User: The binder covers a helix of a bacterial DUF2071 domain-containing protein, along with the loops and strands beside it. The binder is a helical minibinder of 72 residues.

Target sequence: MVNYVMDPAVLRPLVPRGVELDLWQGEALVSMVGFLFLDTRVLGVPIPFHRDFEEVNLRFYVRRETPEGWRRGVIFVREIVPRWAIASLARGLYNEPYLACPMRHHLTAGTCEYGWHFAGRWNSLSAEFRGEPVLLGEGSAEEFIFEHYWGYTRLRDGSTAEYQVEHPRWRAWTAENPRLEGDMTALYGAEFAQALGRAPVSAFLAEGSAISVRKGAGVRGGGGGTSNIERPTVSTSSRS

Starting binder: SKMLDLLEKKLLEVVKDEDKDYVKDKFSKIRKAKDDGDIKKFIFLMGKYDDEFVKKFPAFQEVAPDALLELQ

Here is the predicted structure of the unmutated complex.
Amino acid sequence: MVNYVMDPAVLRPLVPRGVELDLWQGEALVSMVGFLFLDTRVLGVPIPFHRDFEEVNLRFYVRRETPEGWRRGVIFVREIVPRWAIASLARGLYNEPYLACPMRHHLTAGTCEYGWHFAGRWNSLSAEFRGEPVLLGEGSAEEFIFEHYWGYTRLRDGSTAEYQVEHPRWRAWTAENPRLEGDMTALYGAEFAQALGRAPVSAFLAEGSAISVRKGAGVRGGGGGTSNIERPTVSTSSRS
Amino acid sequence: SKMLDLLEKKLLEVVKDEDKDYVKDKFSKIRKAKDDGDIKKFIFLMGKYDDEFVKKFPAFQEVAPDALLELQ
Repeated sequence: MVNYVMDPAVLRPLVPRGVELDLWQGEALVSMVGFLFLDTRVLGVPIPFHRDFEEVNLRFYVRRETPEGWRRGVIFVREIVPRWAIASLARGLYNEPYLACPMRHHLTAGTCEYGWHFAGRWNSLSAEFRGEPVLLGEGSAEEFIFEHYWGYTRLRDGSTAEYQVEHPRWRAWTAENPRLEGDMTALYGAEFAQALGRAPVSAFLAEGSAISVRKGAGVRGGGGGTSNIERPTVSTSSRS
Repeated sequence: SKMLDLLEKKLLEVVKDEDKDYVKDKFSKIRKAKDDGDIKKFIFLMGKYDDEFVKKFPAFQEVAPDALLELQ
């Protein structure tokens, strides 16, 4: 994961009803995230020829106050996967901005690289790492990012969908020499490309685990009714 | 669904006339599995025909992103 400071004014129009930006030390963060799904199942069913696949996404962080406390979650700007079947199924399940592009990865003992082909060129997200992973330090940017176990999506009717990602707390390596290469303007627009062109504020590689995604209860906007949003359960393993 | 309709339309625009019946047949089978509520078959055929289309029609990898962007 490679993390950047973002102008909160660019993010605010993307924030759905009933949630707010979650700030770390007064700053909004965006993350470029690359990982590999392993043994993926949709509704308990494996997808033939597509059990293992790459994802690269751009996301930012939000929170919602509940009677039990704050729920901290993510909003995706774009999710990139290698196959249209995966993108179509996931878009139907989550109503999220999925795109299918040819993808590749290169994972070694000290290097992690994810590539995707878009608009006539290859783009890449890579980093180096060494030693053993550790639990993240309290108050770090990395801990802040990891504590977002919810996802939020703006639906076509203007309501907000909520889902929960379940996984154990991960260990991480501090990433060395993080690199983001390609045409970020073509993919994300000029304002995101400007932020992604600056030095990252942090970078790390998560150990990963089996994960599952569960439907949430839905989000109340200010005095609106309660809605239940059904999302199928997805189980997979990931390595970023 | 709107996604399947748009993907089929985009693929039909780039394949030869001799392959159009093949494409229509495969999308028809996907839709039937969805309409029948056969979730396992729907997921299976989506994965299988994705693999077949990419192999048979290399231009499909250029067409699929366009369809996904149009729905956003």

What is that surface like?

Expert: It is largely hydrophobic, with arginines at target positions 78, 83 and 91. The target helix presents Trp84 to several binder side chains. Binder helix 3 also reaches the loops, while helix 4 lies against the target strand carrying Leu99 and Ala100. All structures and changes in binding here are computed, not measured.

User: What does p.Phe60Asn do in binder helix 4?

Expert: It is predicted to weaken binding greatly. Phe60 rests against target Trp84, whereas the asparagine variant cannot be placed reliably on the target. A small polar amide is probably a poor substitute for the aromatic ring.

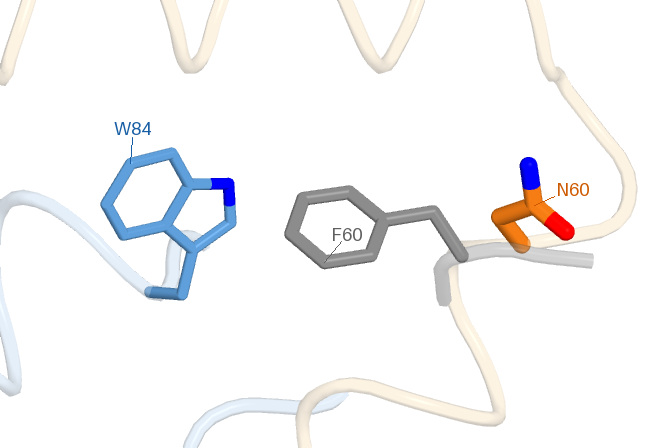
The change p.Phe60Asn beside target Trp84, with the old side chain gray, the new one orange and target residues blue. The close-ups each come from a single predicted structure, whose polar contacts are dashed; the description keeps to bonds found in a majority of the models.

User: And p.Leu7Glu, in helix 1?

Expert: Predicted binding is essentially unchanged, so leucine stays. Glutamate keeps the contact with target Trp84 and adds hydrogen bonds to it and to target Ser88. Binder Gly47 and Asp50 each lose a hydrogen bond, which may offset the gain.

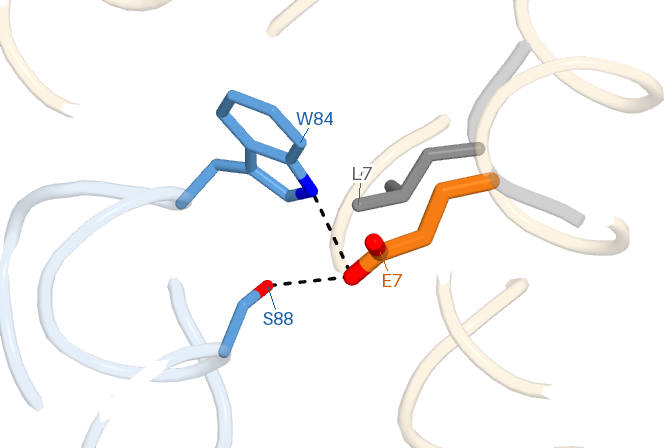
The change p.Leu7Glu with target Trp84 and Ser88.

User: What about p.Met3Tyr in the same helix?

Expert: Computed binding goes down. Methionine touches target Ser88 and Arg91, while tyrosine touches Trp84 and Ser88. Binder Leu4 and Ala64 gain contact with that tryptophan, but binder Gln72 leaves target Pro97, so the rigid ring may shift the fit.

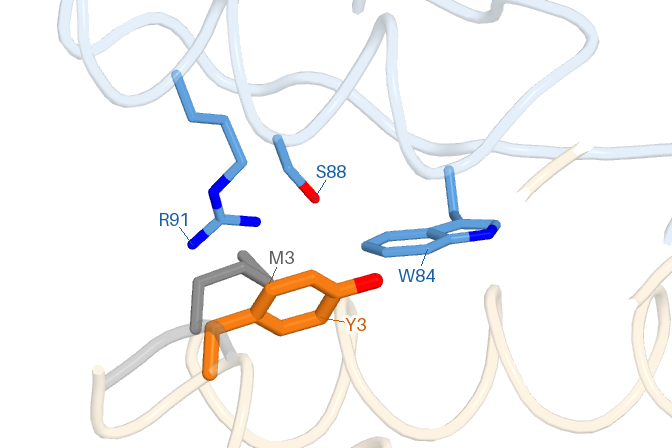
The change p.Met3Tyr with target Trp84, Ser88 and Arg91.

User: How does p.Met46Val fare in helix 3?

Expert: It is predicted to be harmful. Both side chains meet target Trp84 and Ala85, but that tryptophan loses its contact with binder Phe53 and a hydrogen bond from binder Asp50. Valine may be too small to support the surrounding packing.

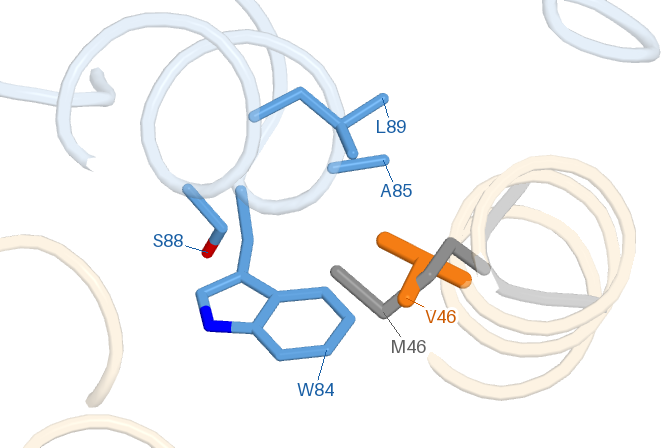
The change p.Met46Val with target Trp84, Ala85, Ser88 and Leu89.

User: And p.Gly47Pro next door?

Expert: Predicted binding is sharply reduced. The glycine backbone hydrogen-bonds to target His50, and with proline no dependable binding arrangement emerges. Proline lacks a backbone amide hydrogen and probably distorts helix 3.

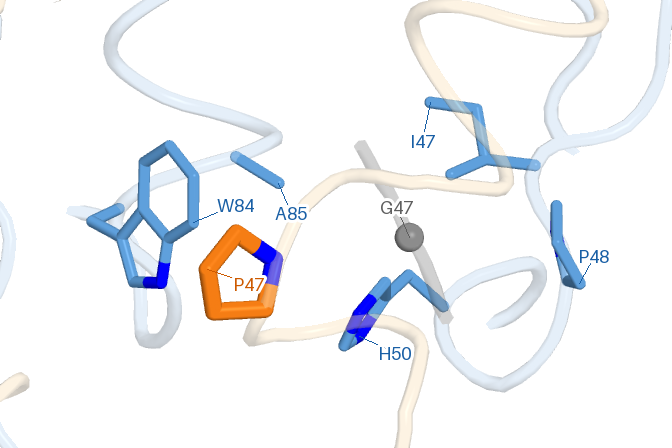
The p.Gly47Pro variant laid onto the earlier design's pose, with target Ile47, Pro48, His50, Trp84 and Ala85.

User: What happens with p.Leu68Asp in helix 4?

Expert: Computed binding goes up, making this the best design so far. Leucine lies against target Leu99 and Ala100. Aspartate keeps the Leu99 contact, forms a salt bridge with target Arg91 and hydrogen-bonds to the Ala100 backbone. These polar partners plausibly suit a carboxylate, although binder Asp50 loses its salt bridge to target Arg83.

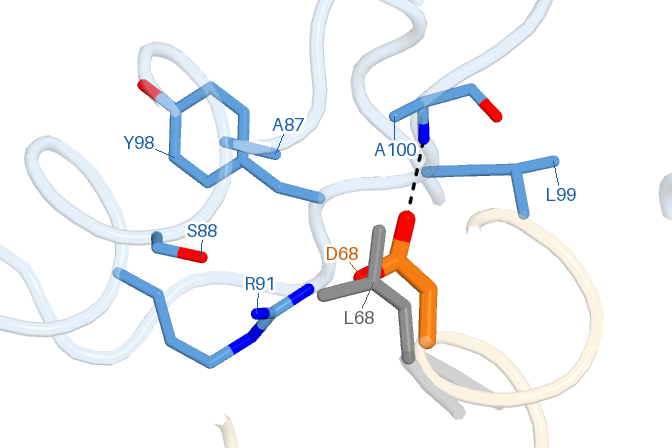
The change p.Leu68Asp with target Arg91, Tyr98, Leu99 and Ala100.

User: With Asp68 carried forward, what does p.Val54Pro do?

Expert: It is predicted to be very harmful. Valine, in helix 3, leans on target Arg83, while proline makes no lasting target contact. Disruption of the helix probably adds to the cost.

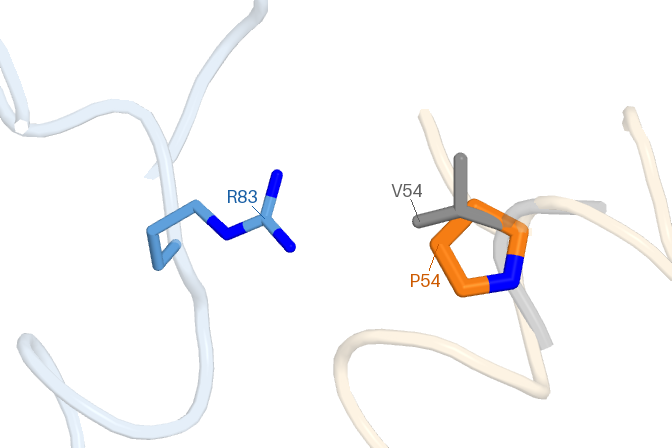
The change p.Val54Pro with target Arg83.

User: And p.Pro65Thr, in helix 4?

Expert: This is predicted to strengthen binding, and it joins Asp68 in the best design so far. Proline touches target Leu99 and Ala100. Threonine touches target Leu99 and Phe118 and hydrogen-bonds to the Ala100 backbone. Its methyl and hydroxyl groups seem to suit a hydrophobic patch with exposed backbone.

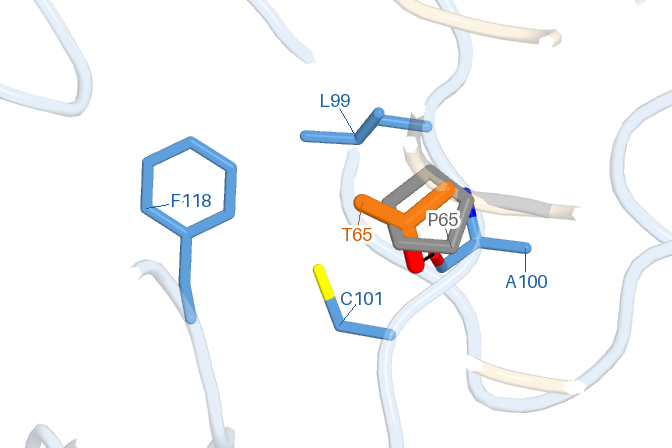
The change p.Pro65Thr with target Leu99, Ala100 and Phe118.

User: How does p.Met3Tyr fare in this background?

Expert: Predicted binding is again reduced. Tyrosine hydrogen-bonds to target Arg91 but gives up the contact methionine now has with target Trp84, and binder Met46 parts from target Leu89. The new bond apparently does not repay the lost packing.

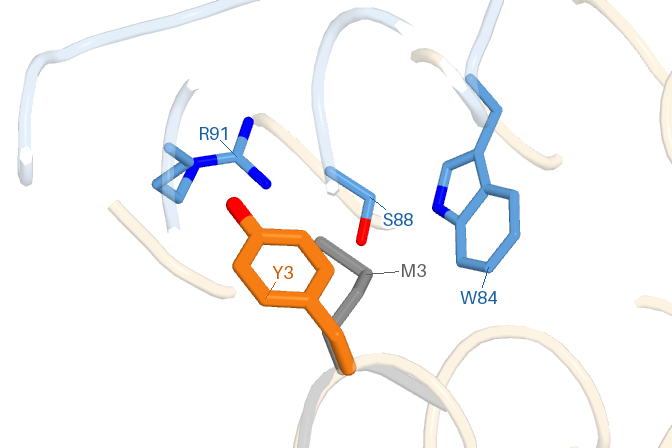
The change p.Met3Tyr with target Trp84, Ser88 and Arg91.

User: What about p.Asp50Leu in helix 3?

Expert: Computed binding goes down steeply. Aspartate hydrogen-bonds to the backbone of target Trp84 and Ala85, and the leucine variant has no reliable placement. The carboxylate probably caps the start of the target helix, accepting bonds from free amide groups as leucine cannot.

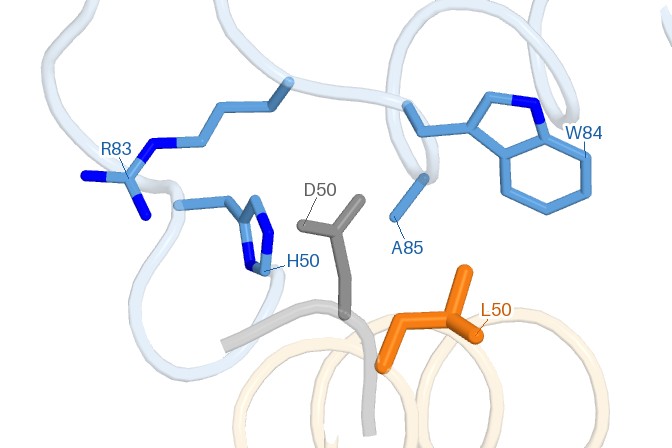
The change p.Asp50Leu with target His50, Arg83, Trp84 and Ala85.

User: And its neighbor, p.Asp51Glu?

Expert: It is predicted to be harmless, without a clear gain, so aspartate stays. Aspartate sits against target Phe49, while the longer glutamate only grazes target Phe49 and Arg83. That packing seems to matter little.

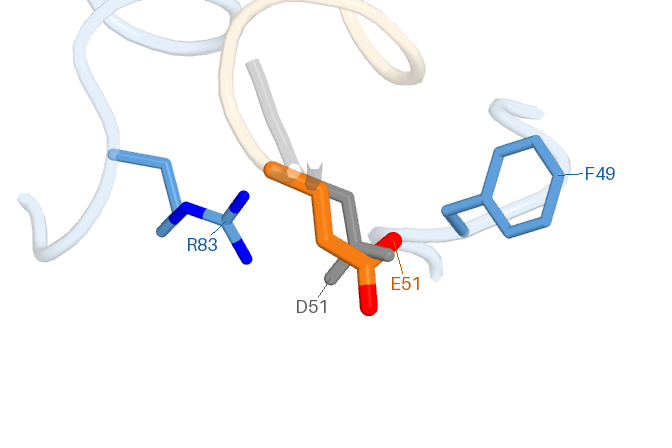
The change p.Asp51Glu with target Phe49 and Arg83.

User: What does p.Asp68Trp do?

Expert: It is predicted to weaken binding severely. Tryptophan touches target Ala87, Ser88, Arg91 and Leu99 but forfeits the Arg91 salt bridge and the Ala100 backbone bond. Its bulk may also fit poorly between the target's helix and strand.

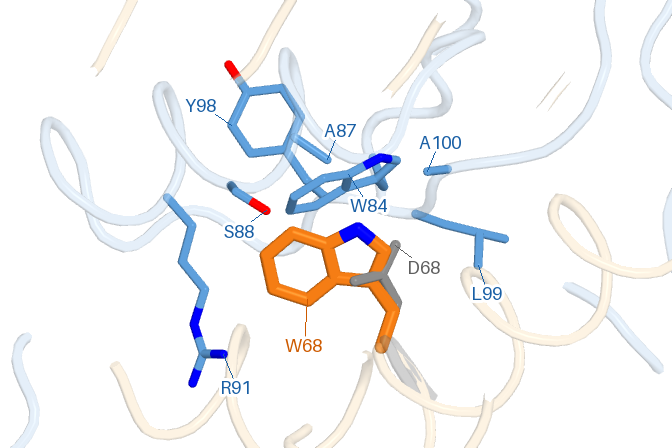
The change p.Asp68Trp with target Ala87, Ser88, Arg91, Leu99 and Ala100.

User: And p.Thr65Ile?

Expert: Predicted binding is reduced. Isoleucine retains target Phe118 but loses the Leu99 contact and the Ala100 backbone bond. Both side chains branch near the backbone, so the comparison suggests that threonine's hydroxyl matters.

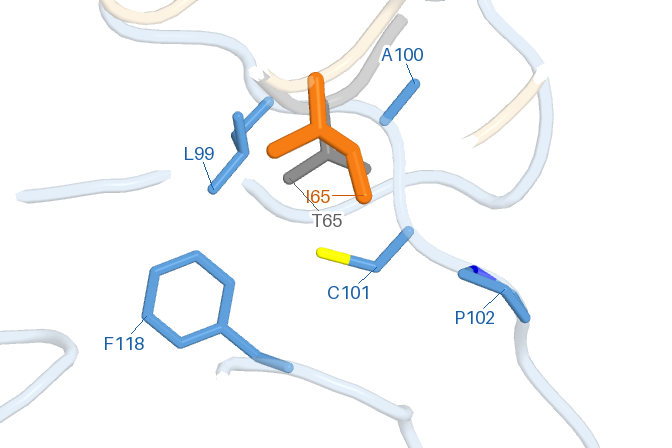
The change p.Thr65Ile with target Leu99, Ala100 and Phe118.

User: How about p.Gly47Ile?

Expert: Computed binding holds about level, and glycine stays. The bond to target His50 gives way to hydrophobic contacts with target Ile47, Pro48 and Leu89. There is apparently room for a side chain, which points to backbone geometry as proline's problem here.

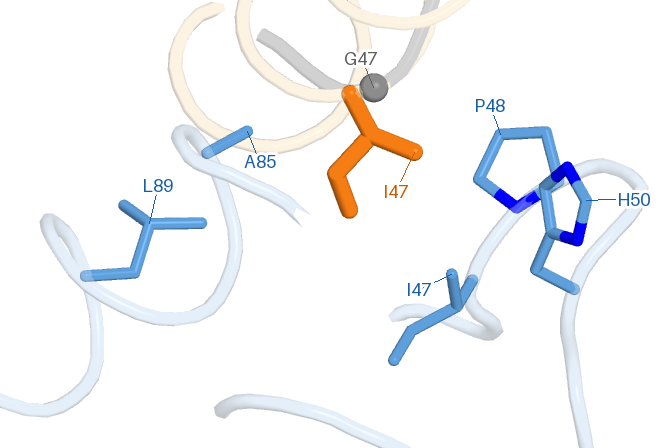
The binder change p.Gly47Ile with target Ile47, Pro48, His50 and Leu89.

User: What happens with p.Asp68Ile?

Expert: Predicted binding is about the same, so aspartate remains. Isoleucine trades the polar bonds for packing against target Trp84, Leu99 and Ala100, while the backbone of binder Leu71 picks up target Arg91. Charge thus seems dispensable here, and size better explains the tryptophan result. The contacts do not clearly explain why isoleucine matches aspartate when leucine, in an earlier background, falls short.

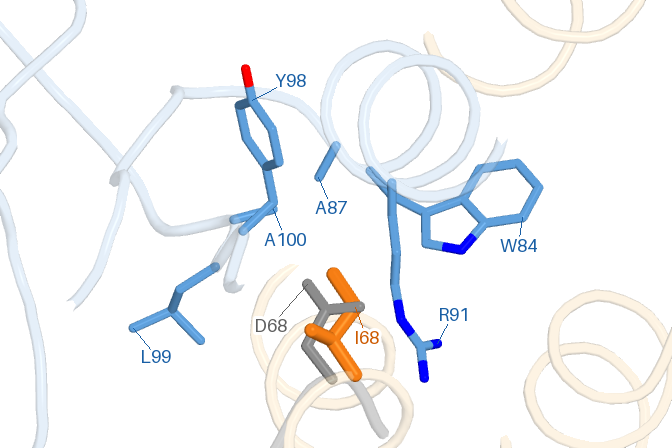
The change p.Asp68Ile with target Trp84, Arg91, Leu99 and Ala100.

User: And p.Leu7Met, back in helix 1?

Expert: It is predicted to be helpful and enters the best design so far. Like leucine, methionine touches target Trp84, but now binder Phe27 reaches that ring too, and binder Met3 regains target Ser88. The flexible chain may let its neighbors settle more closely.

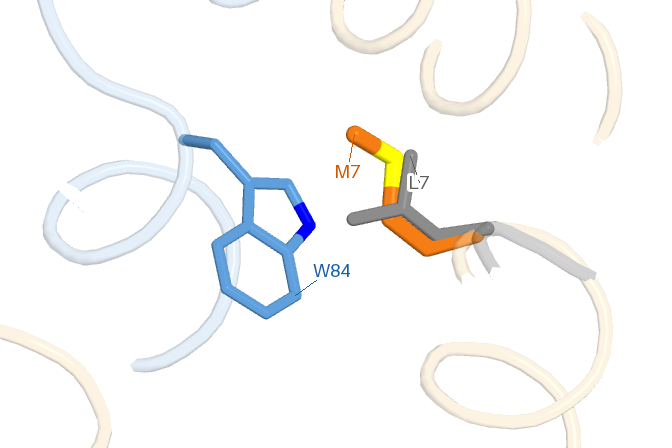
The change p.Leu7Met with target Trp84.

User: What does p.Met46Ile do?

Expert: Computed binding barely moves, and methionine stays. Both residues contact target Trp84, Ala85 and Leu89. Isoleucine is branched like valine but one carbon larger, which supports size as valine's shortcoming, though the backgrounds differ.

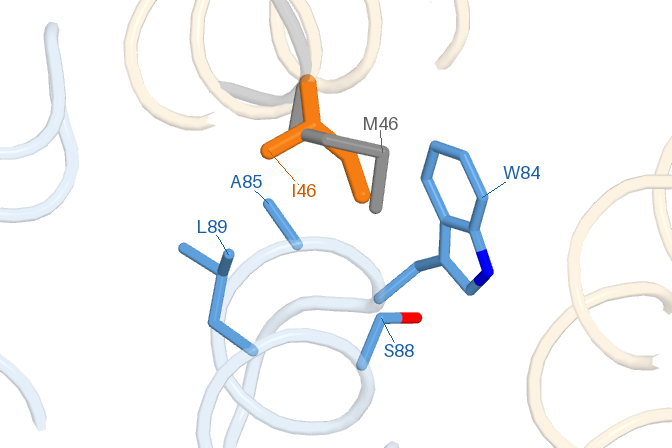
The change p.Met46Ile with target Trp84, Ala85, Ser88 and Leu89.

User: And p.Phe44Met in helix 3?

Expert: Predicted binding is effectively unchanged, so phenylalanine is kept. Either side chain rests on target Pro48, suggesting that this contact does not need an aromatic ring.

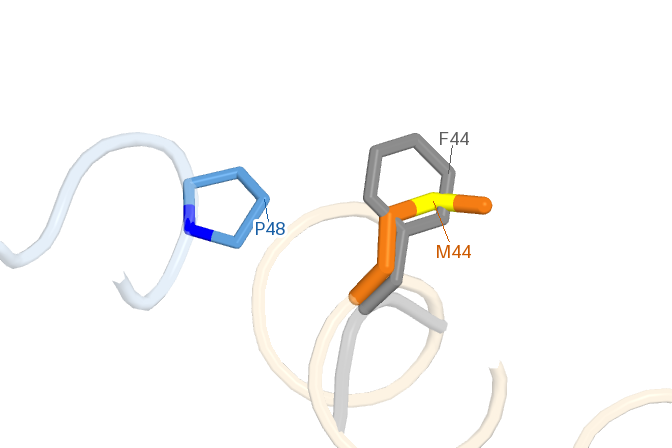
The change p.Phe44Met with target Pro48.

User: Which design is best overall?

Expert: The one combining p.Leu7Met, p.Pro65Thr and p.Leu68Asp. Its predicted binding is greatly improved over the start, and its interface is modelled with confidence.

Final binder: SKMLDLMEKKLLEVVKDEDKDYVKDKFSKIRKAKDDGDIKKFIFLMGKYDDEFVKKFPAFQEVATDADLELQ

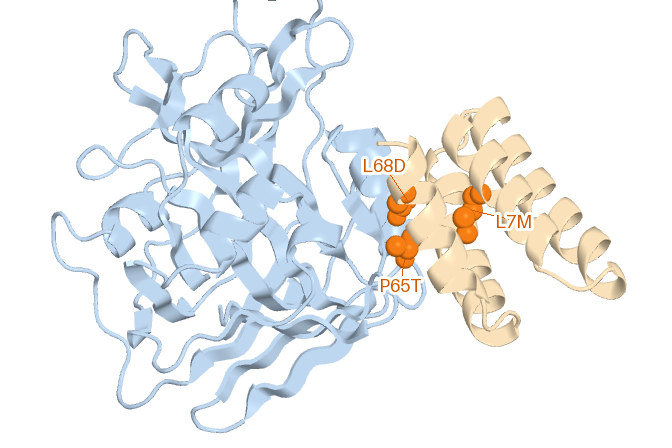
The final complex, with the target pale blue, the binder pale orange and the side chains that differ from the start as orange spheres.

User: So what does this target want from a binder?

Expert: The predictions favor a hydrophobic pocket around target Trp84, with phenylalanine at binder position 60, methionine at 3 and 7, and methionine or isoleucine at 46. They also favor short polar side chains that meet exposed target backbone: binder Asp50 at the start of the target helix, and binder Thr65 at target Ala100. Binder position 68 does well with aspartate, which pairs with target Arg91, and about as well with isoleucine.

Binder positions 44, 47 and 51 allow some variation. The predictions argue against proline at 47 or 54, tyrosine at 3, tryptophan at 68, valine at 46, a small polar residue at 60, and purely hydrophobic replacements for the hydrogen-bonding side chains at 50 and 65.